Walking a Two-Helix Minibinder Across a Bacterial Response Regulator

The target is a response regulatory domain-containing protein from Bacteria, and the binder is a minibinder of 63 residues.

Target sequence: MEKKQAPLHALVLDADPALSRRVAHSLSEKDYMVVTASSKEEALNMLKAQSIQLAVLGNPTKDGSCFDLLKDFVKTSPLTSLILISDAPGKEIHEKAEGFGILGHVSRSYSPEEIQKLLEKFERINQLL

Starting binder sequence: NSSSSSDVSKEEALEYSNQLYKYARVIARLGESGELSKEEAKRIAKQKLKNAEIYQKLYEELN

Predicted starting complex, target first:
């Protein structure tokens, strides 16, 4: 019985339940404790209610933009690391997300390798904090 | 001061500021090592420093 590591807590926000389940599954395979939110308000309340180290942010509504989440997430939980899920062109992501300090982004059809690479960056940051 | 932040104490504001400065230093170190690109590190560290200064100012105002 040597399992004494505190789990990492992650929040997933996307309006599409299938995507939210896929992302939550990817995180759970790496032993994250995952909560999912289906709206911006629900996600912000979760950030205030518990210690969350990582947020994976997609679209807050069917027609909403993940970019509209960034200001409020950074203000509400400035220590939470941010990954975007977006099919927007990389140039648009850099222009609209760069000033908010996201760790990176993946497409909505991301491969396991793509998200693993970002999770490794997050985990190194968290270990050194 | 009745107008102080309802969600953040003076002690919490200082702690958040200190941790955000540390976060920025960690990001800069990862940029220097190549684990993050220099552009990634600059973007992330700049935002953490900006937020650290906001909490430092709040700490000073809650005096």
């Amino acid at each position: 019985m040597e399992k004494k590591q505190a789990p990492l807590h992650a929040l997933v926000l996307d309006a599409d339940p299938a995507l939210s389940r896929r992302v939550a599954h990817s995180l759970s395979e790496k032993d994250y404790m995952v909560v999912t939110a289906s709206s911006k308000e629900e996600a912000l309340n979760m950030l205030k209610a518990q210690s969350i180290q990582l947020a994976v942010l997609g679209n807050p509504t069917k027609d909403g933009s993940c970019f509209d989440l960034l200001k409020d997430f950074v203000k509400t939980s400035p220590l939470t690391s941010l990954i975007l899920i977006s099919d927007a062109p990389g140039k648009e992501i850099h222009e609209k997300a760069e000033g908010f300090g996201i760790l990176g982004h993946v497409s909505r059809s991301y491969s396991p390798e793509e998200i693993q690479k970002l999770l490794e960056k997050f985990e190194r940051i968290n270990q050194l904090l | 001061n009745s107008s102080s932040s309802s969600d953040v104490s003076k002690e919490e504001a200082l702690e958040y500021s200190n941790q955000l400065y540390k976060y920025a230093r960690v990001i800069a170190r990862l940029g220097e090592s190549g684990e993050l690109s220099k552009e990634e590190a600059k973007r992330i560290a700049k935002q953490k420093l900006k937020n650290a200064e906001i909490y430092q100012k709040l700490y000073e105002e809650l005096n």

The structures here are computed, and so are the outcomes: each shift in binding is a structure prediction model's interface score for that variant, not a laboratory measurement.

The first variant carried two substitutions, Glu15Lys and Gln47Glu. Relative to the running best, which was then the starting design, the pair was predicted to make the binder a much better binder of the target. Residue 15, on the binder's first helix, had no steady target contact before or after. On the second helix, Gln47 had rested against the target's Gly99, Phe100 and Gly101, and Glu47 kept the last two. Nearby, the binder's Arg43 gained a hydrogen bond to the backbone of the target's Ile102. Perhaps the new negative charge helped steady positive Arg43, but the two substitutions were never separated. Both were carried forward.

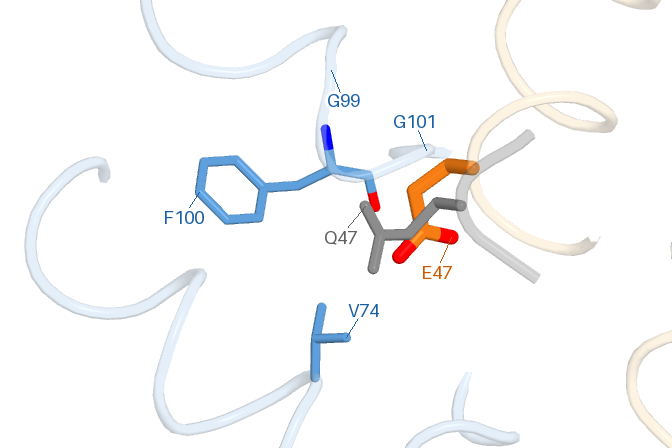
Close-up of Gln47Glu, with the old side chain in gray, the new one in orange and the target's Val74, Gly99, Phe100 and Gly101 in blue. These views use one predicted model apiece and draw its polar contacts as dashes; the text goes by what most predictions agree on, which may be fewer bonds.

Next came Ser4Thr with Lys48Tyr. For this pair, the model expected binding to fall, and by a wide margin. Ser4, in the loop before the first helix, had only grazed the target's Lys75, and Lys48, on the second helix, had made equally light contact with Pro78. With the substitutions in place, the model could not settle on a placement for the binder. Such slight contacts don't explain so large a drop. The running best stayed as it was.

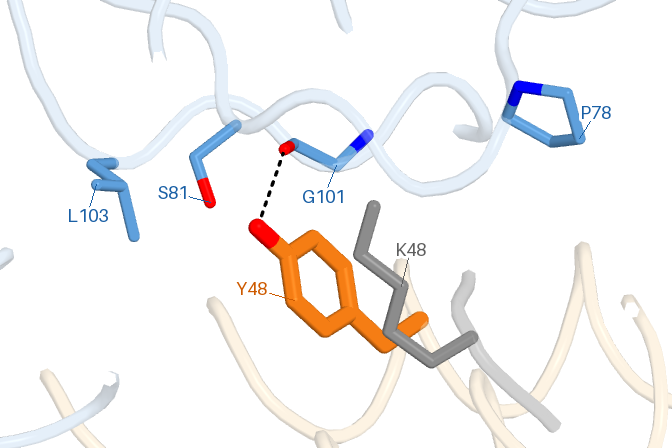
Close-up of Lys48Tyr, with the target's Pro78, Ser81, Gly101 and Leu103.

The next variant joined Ser5Trp to Tyr23Leu. The pair in the binder was expected to lower affinity for the target sharply. Ser5 had no steady contact to lose. Tyr23, midway along the first helix, had a hydrogen bond to the target's Ser81 and lay against Ile125 and Leu129. Leucine is nonpolar and cannot make that side-chain hydrogen bond, which may have contributed, though the modelled pose was too uncertain to show what replaced it. Neither substitution was kept.

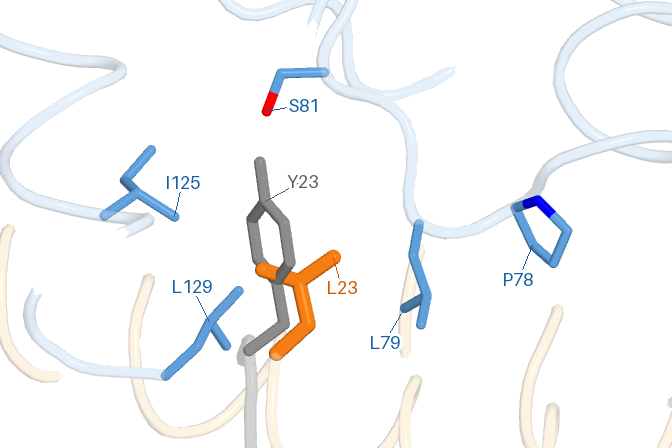
Close-up of Tyr23Leu, with the target's Pro78, Leu79, Ser81, Ile125 and Leu129.

Tyr23Leu then returned with a different partner, Leu36Met. Introducing these two was predicted to lower binding to the target, again by a large amount. Leu36 sits in the loop between the helices, where it had lain against the target's Lys121. Methionine is also nonpolar, so the lost tyrosine hydroxyl is the easier suspect, but only a suspect: no reliable pose emerged. The running best was unchanged.

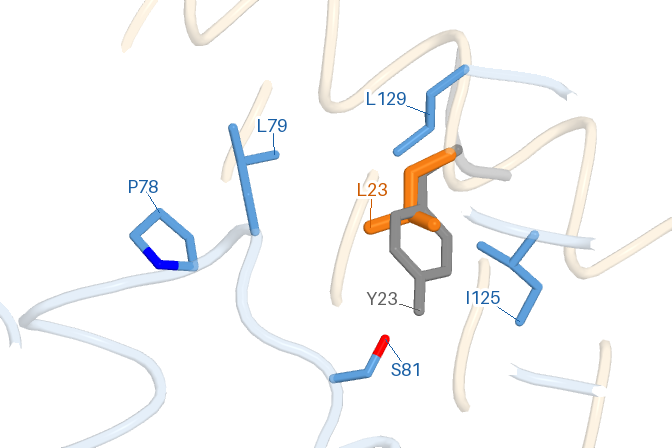
Close-up of Tyr23Leu in the variant that also carried Leu36Met, with the target's Pro78, Leu79, Ser81, Ile125 and Leu129.

Three substitutions came together next: Leu20Tyr, Leu36Met and Ile44Leu. Relative to the running best, they were predicted to make the binder a far poorer binder of the target. Leu20, on the first helix, had covered the target's Pro78 and Leu79, while Ile44, on the second, had touched Leu103. Tyrosine is larger than leucine and brings a polar hydroxyl to a nonpolar spot, a possible source of trouble. The model gave no dependable new contacts to test that idea, and the variant was set aside.

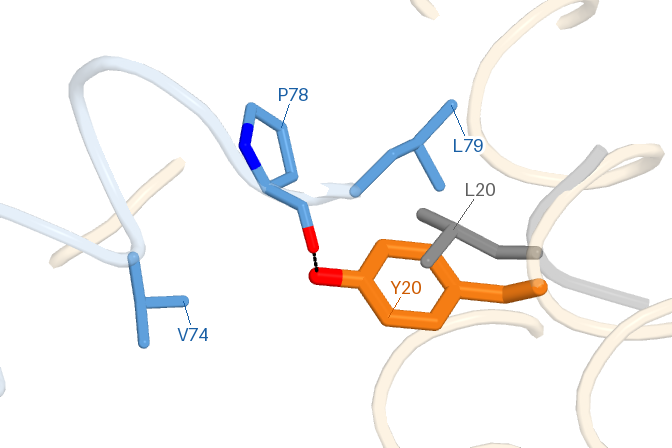
Close-up of Leu20Tyr, with the target's Val74, Pro78 and Leu79.

Then came Leu30Lys and Glu35Val. For this pair, the model expected binding to fall steeply. Leu30, near the end of the first helix, had nestled against the target's Arg124, Ile125 and Leu128. Glu35, in the connecting loop, had formed a salt bridge with Arg124. The substitutions put a positive charge beside a positive arginine and removed the negative charge that had paired with it, a plausible reason for the loss. The binder's new placement was unclear, and the running best held its place.

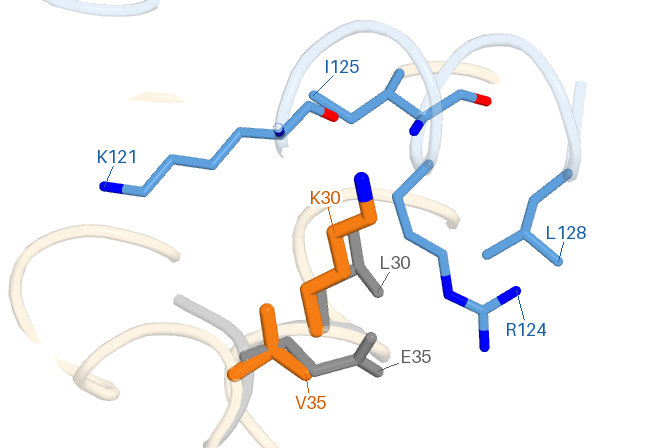
Close-up of Leu30Lys and Glu35Val, with the variant laid onto the earlier design's pose and the target's Lys121, Arg124, Ile125 and Leu128 shown.

The next variant carried Asn1Ser, Ser3Phe and Leu20Tyr. The trio in the binder was expected to lower affinity for the target by a large amount. Residues 1 and 3, in the loop at the start of the chain, had no steady contacts beforehand. Leu20 did, with the target's Pro78 and Leu79, so the bulkier, more polar tyrosine may again have mattered. Without a trustworthy pose, the three could not be told apart. None was carried forward.

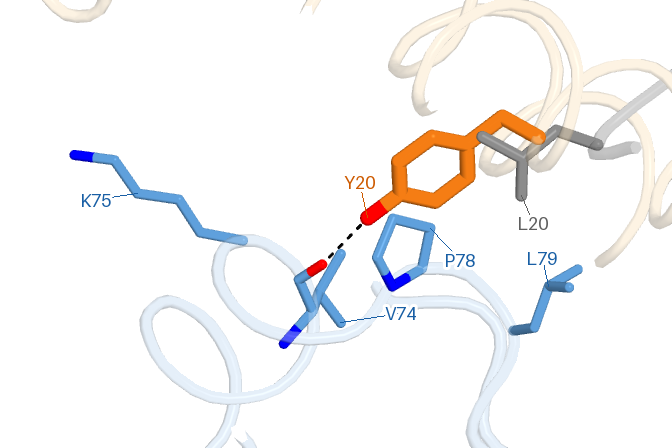
Close-up of Leu20Tyr in the variant that also carried Asn1Ser and Ser3Phe, with the target's Val74, Lys75, Pro78 and Leu79.

Ser3Phe came back, now beside Gln19Gly and Glu40Asp. Introducing these three was predicted to raise binding to the target by a large amount. Phe3 now lay against the target's Lys75, where Ser3 had made no steady contact. Elsewhere contacts thinned: Gly19 only brushed Leu79, Asp40 lacked the salt bridge Glu40 had made with Lys121, and the binder's Tyr55 lost a hydrogen bond to the backbone of Lys75. The larger, aromatic side chain at position 3 may have helped, but the substitutions were tested only together. All three joined the running best.

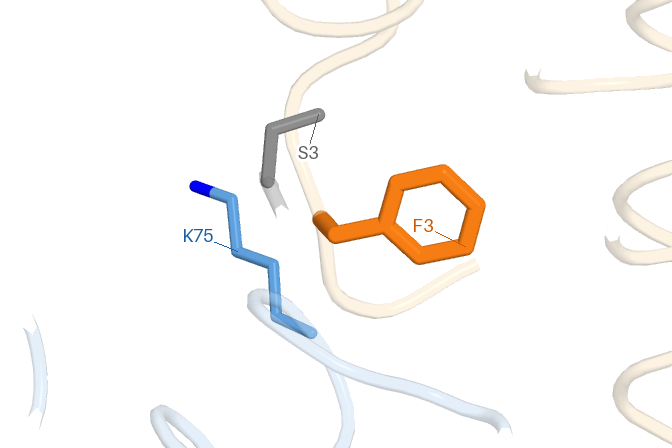
Close-up of Ser3Phe, with the old binder laid onto the new pose and the target's Lys75 shown.

Onto that design went Leu20Tyr and Glu35Lys. Relative to the running best, they were predicted to make the binder a much poorer binder of the target. This time there was a pose to read. Tyr20 kept Pro78, lost Leu79, and gained contact with Val74 and a hydrogen bond to its backbone. Lys35 lost the salt bridge with the target's Arg124, leaving a hydrogen bond from its own backbone to that arginine. Two like charges now faced each other, a likely part of the cost. Asp40 picked up a salt bridge with Lys121, without rescuing the prediction. The running best remained.

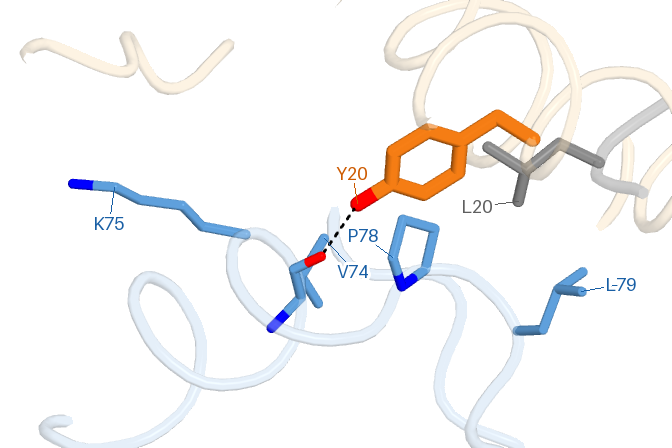
Close-up of Leu20Tyr in the variant that also carried Glu35Lys, with the target's Val74, Lys75, Pro78 and Leu79.

The next pair was Leu30Pro and Tyr55His. For these, the model expected binding to fall, again by a wide margin. Leu30 had been in contact with the target's Arg124, Ile125 and Leu128, and Tyr55, on the second helix, with Pro78. Proline tends to disrupt a helix, so Leu30Pro may have disturbed the binder's own fold. No confident arrangement came back, and both substitutions were dropped.

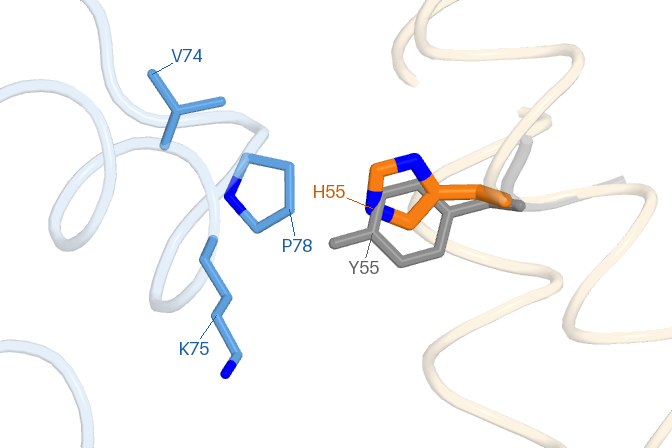
Close-up of Tyr55His, with the variant laid onto the earlier design's pose and the target's Val74, Lys75 and Pro78 shown.

Leu20Tyr, Leu36Ile and Glu47Asp followed. The three in the binder were expected to lower affinity for the target greatly. The contacts alone would not suggest it. Tyr20 stayed on Pro78 and Leu79 and added a hydrogen bond to the backbone of Pro78. Ile36 traded Lys121 for Ile125. Asp47, shorter than glutamate, lost Phe100 but hydrogen-bonded to the backbones of Gly99 and Gly101. The binder's Arg43 no longer lay against Glu98. What drove the drop stayed unclear, and the running best was kept.

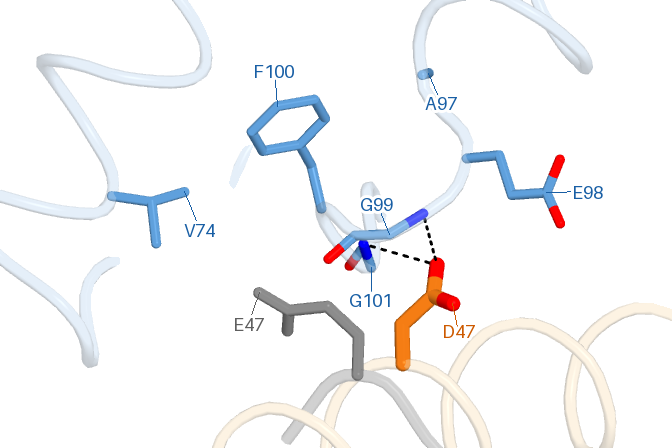
Close-up of Glu47Asp, with the target's Val74, Ala97, Glu98, Gly99, Phe100 and Gly101.

Next were Arg43Met and Tyr55Trp. Introducing them was predicted to lower binding to the target sharply. Arg43, on the second helix, had held a salt bridge with the target's Glu98 and a hydrogen bond to the backbone of Ile102. Met43 is uncharged and had no steady contact, so losing that charge pairing is a reasonable explanation. Trp55 still rested on Pro78, as the tyrosine had. Neither substitution was carried forward.

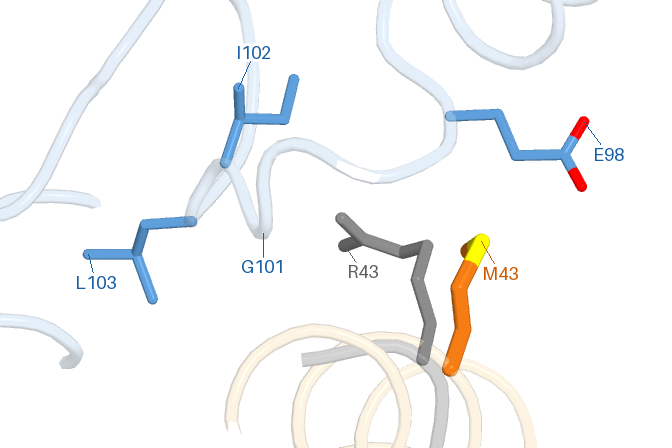
Close-up of Arg43Met, with the target's Glu98, Gly101, Ile102 and Leu103.

Tyr23Lys, Val26Ala and Ile44Leu came next. Relative to the running best, they were predicted to make the binder a far poorer binder of the target. Lys23 kept a hydrogen bond to Ser81 and added one to the backbone of Leu79, but lost contact with Ile125. Ala26, on the same helix, also lost Ile125 and kept Leu128. Leu44 held Leu103 and gained Gly101. The common loss was nonpolar cover over Ile125, which may be why new hydrogen bonding did not compensate. The running best stood.

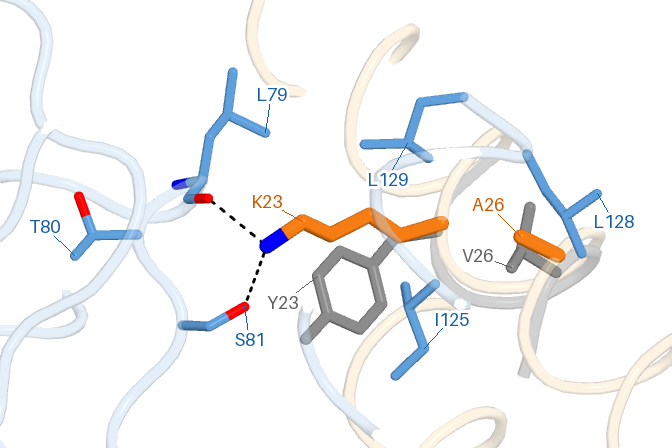
Close-up of Tyr23Lys and Val26Ala, with the target's Leu79, Thr80, Ser81, Ile125, Leu128 and Leu129.

Then Phe3Leu was paired with Leu36Tyr. For this pair, the model expected binding to fall, plainly though less drastically than for the variants that had failed before it. Leu3 lost the contact with the target's Lys75. Tyr36 kept Lys121 and gained a hydrogen bond to the backbone of Leu103. Losing the aromatic ring at position 3 may have outweighed that gain, though the pair leaves it open. Phe3 and Leu36 both stayed.

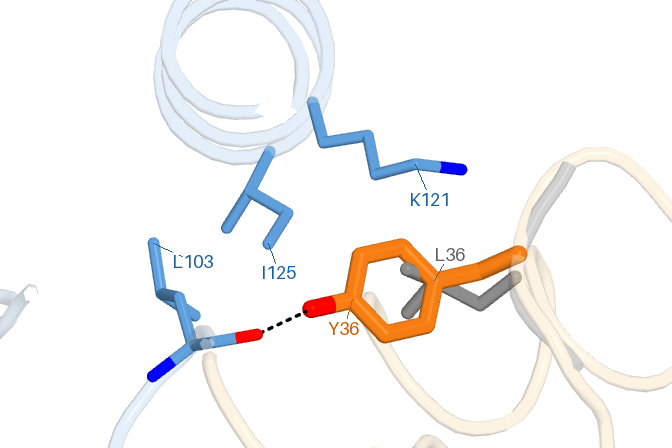
Close-up of Leu36Tyr, with the target's Leu103, Lys121 and Ile125.

Asp7Gln and Arg43Tyr followed. The pair in the binder was expected to lower affinity for the target by a large amount. Residue 7, in the opening loop, had no steady contact in either form. Tyr43 moved to the target's His94 and lost everything Arg43 had made with Glu98 and Ile102. As tyrosine carries no positive charge to pair with Glu98, the loss is understandable. The running best kept its arginine.

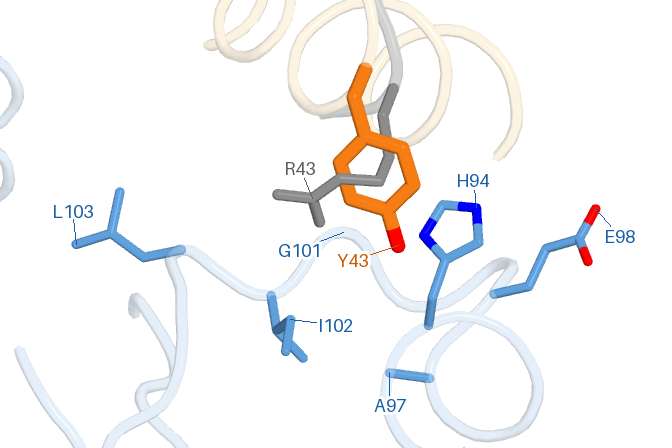
Close-up of Arg43Tyr, with the target's His94, Ala97, Glu98, Gly101, Ile102 and Leu103.

Position 43 changed again in the next variant, Ser4Tyr with Arg43Lys and Lys48Leu. Introducing the three was predicted to lower binding to the target greatly. Lysine keeps the positive charge, so charge alone does not account for this result. Ser4 and Lys48 had made only faint contacts, and the model offered no firm pose to show which substitution mattered. All three were left behind.

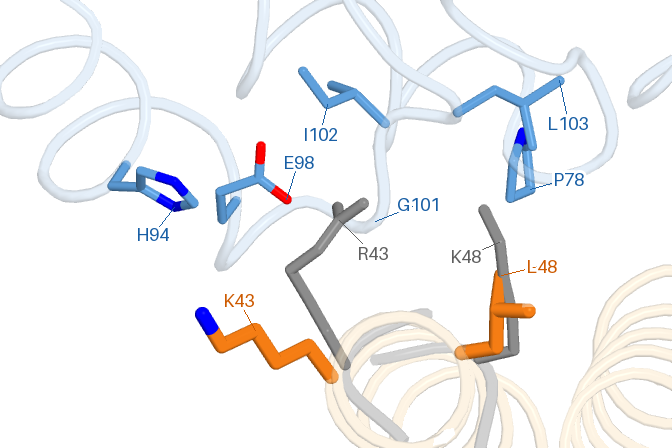
Close-up of Arg43Lys and Lys48Leu, with the target's Pro78, His94, Glu98, Gly101, Ile102 and Leu103.

Next came Leu20Tyr, Tyr23Phe and Lys48Asn. Relative to the running best, they were predicted to make the binder a much poorer binder of the target. Phe23 is informative because it keeps the aromatic ring and loses only the hydroxyl, and with it the means to hydrogen-bond to Ser81. That may have hurt, but Leu20Tyr was present too, and the pose was unresolved. The running best was not replaced.

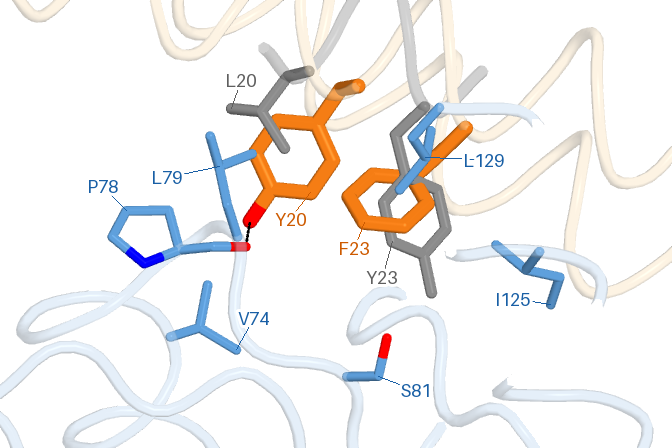
Close-up of Tyr23Phe and Leu20Tyr, with the target's Val74, Pro78, Leu79, Ser81, Ile125 and Leu129.

Phe3Trp, Leu20Glu and Ile44Thr were then tried together. For this trio, the model expected binding to fall by a large amount. Phe3 had touched the target's Lys75, Leu20 had covered Pro78 and Leu79, and Ile44 had met Leu103. Glutamate puts a charge where a nonpolar side chain had been, and threonine is more polar than isoleucine, so a poorer match with those nonpolar residues is plausible. No clear pose was available to confirm it, and the running best was retained.

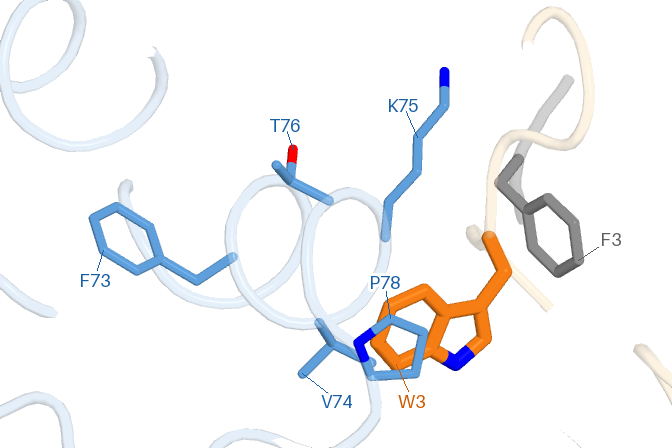
Close-up of Phe3Trp, with the variant laid onto the earlier design's pose and the target's Phe73, Val74, Lys75, Thr76 and Pro78 shown.

That left the variant with Ser3Phe, Gln19Gly and Glu40Asp, built on Glu15Lys and Gln47Glu, as the overall best. It was predicted to bind far better than the starting design.

Final binder sequence: NSFSSSDVSKEEALKYSNGLYKYARVIARLGESGELSKEDAKRIAKEKLKNAEIYQKLYEELN

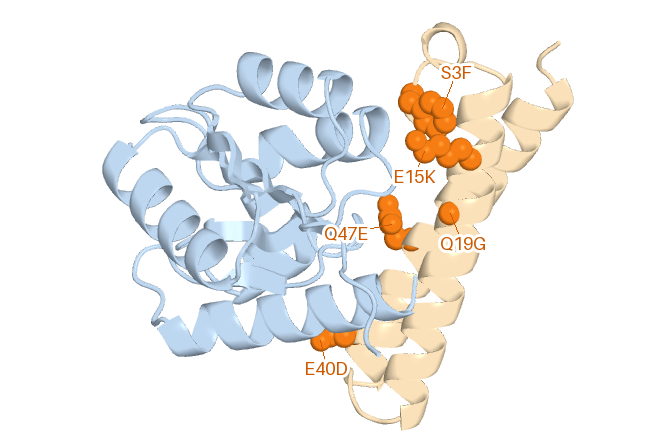
The whole final complex, with the target in pale blue, the binder in pale orange and the side chains that differ from the start as orange spheres.

So what does this target want from a binder? The predictions favor a nonpolar face on the first helix, with Leu20 over the target's Pro78 and Leu79, and Val26 and Leu30 along Ile125 and Leu128. Tyrosine at 20 fell short in every combination tried, even when it kept its contacts. Tyr23 combines an aromatic ring with a hydroxyl that reaches Ser81; leucine, phenylalanine and lysine each gave up one or both, and every variant carrying them was predicted to be poorer.

Charge matters at the edges. Glu35 suits the target's Arg124, and Arg43 suits Glu98 while also reaching the backbone of Ile102. Methionine, tyrosine and even lysine at 43 all came with large predicted losses. Glu47 sits well by Phe100 and Gly101, and Ile44 by Leu103. Phe3 is favored near Lys75, though its benefit is not isolated. The salt bridge from residue 40 to Lys121 looks dispensable: the best design lacks it, and several poorer variants regained it.

The predictions advise against putting charge on the nonpolar face, proline within the first helix, or a positive residue opposite Arg124. Because every variant combined substitutions, these are leanings about positions, not verdicts on single changes.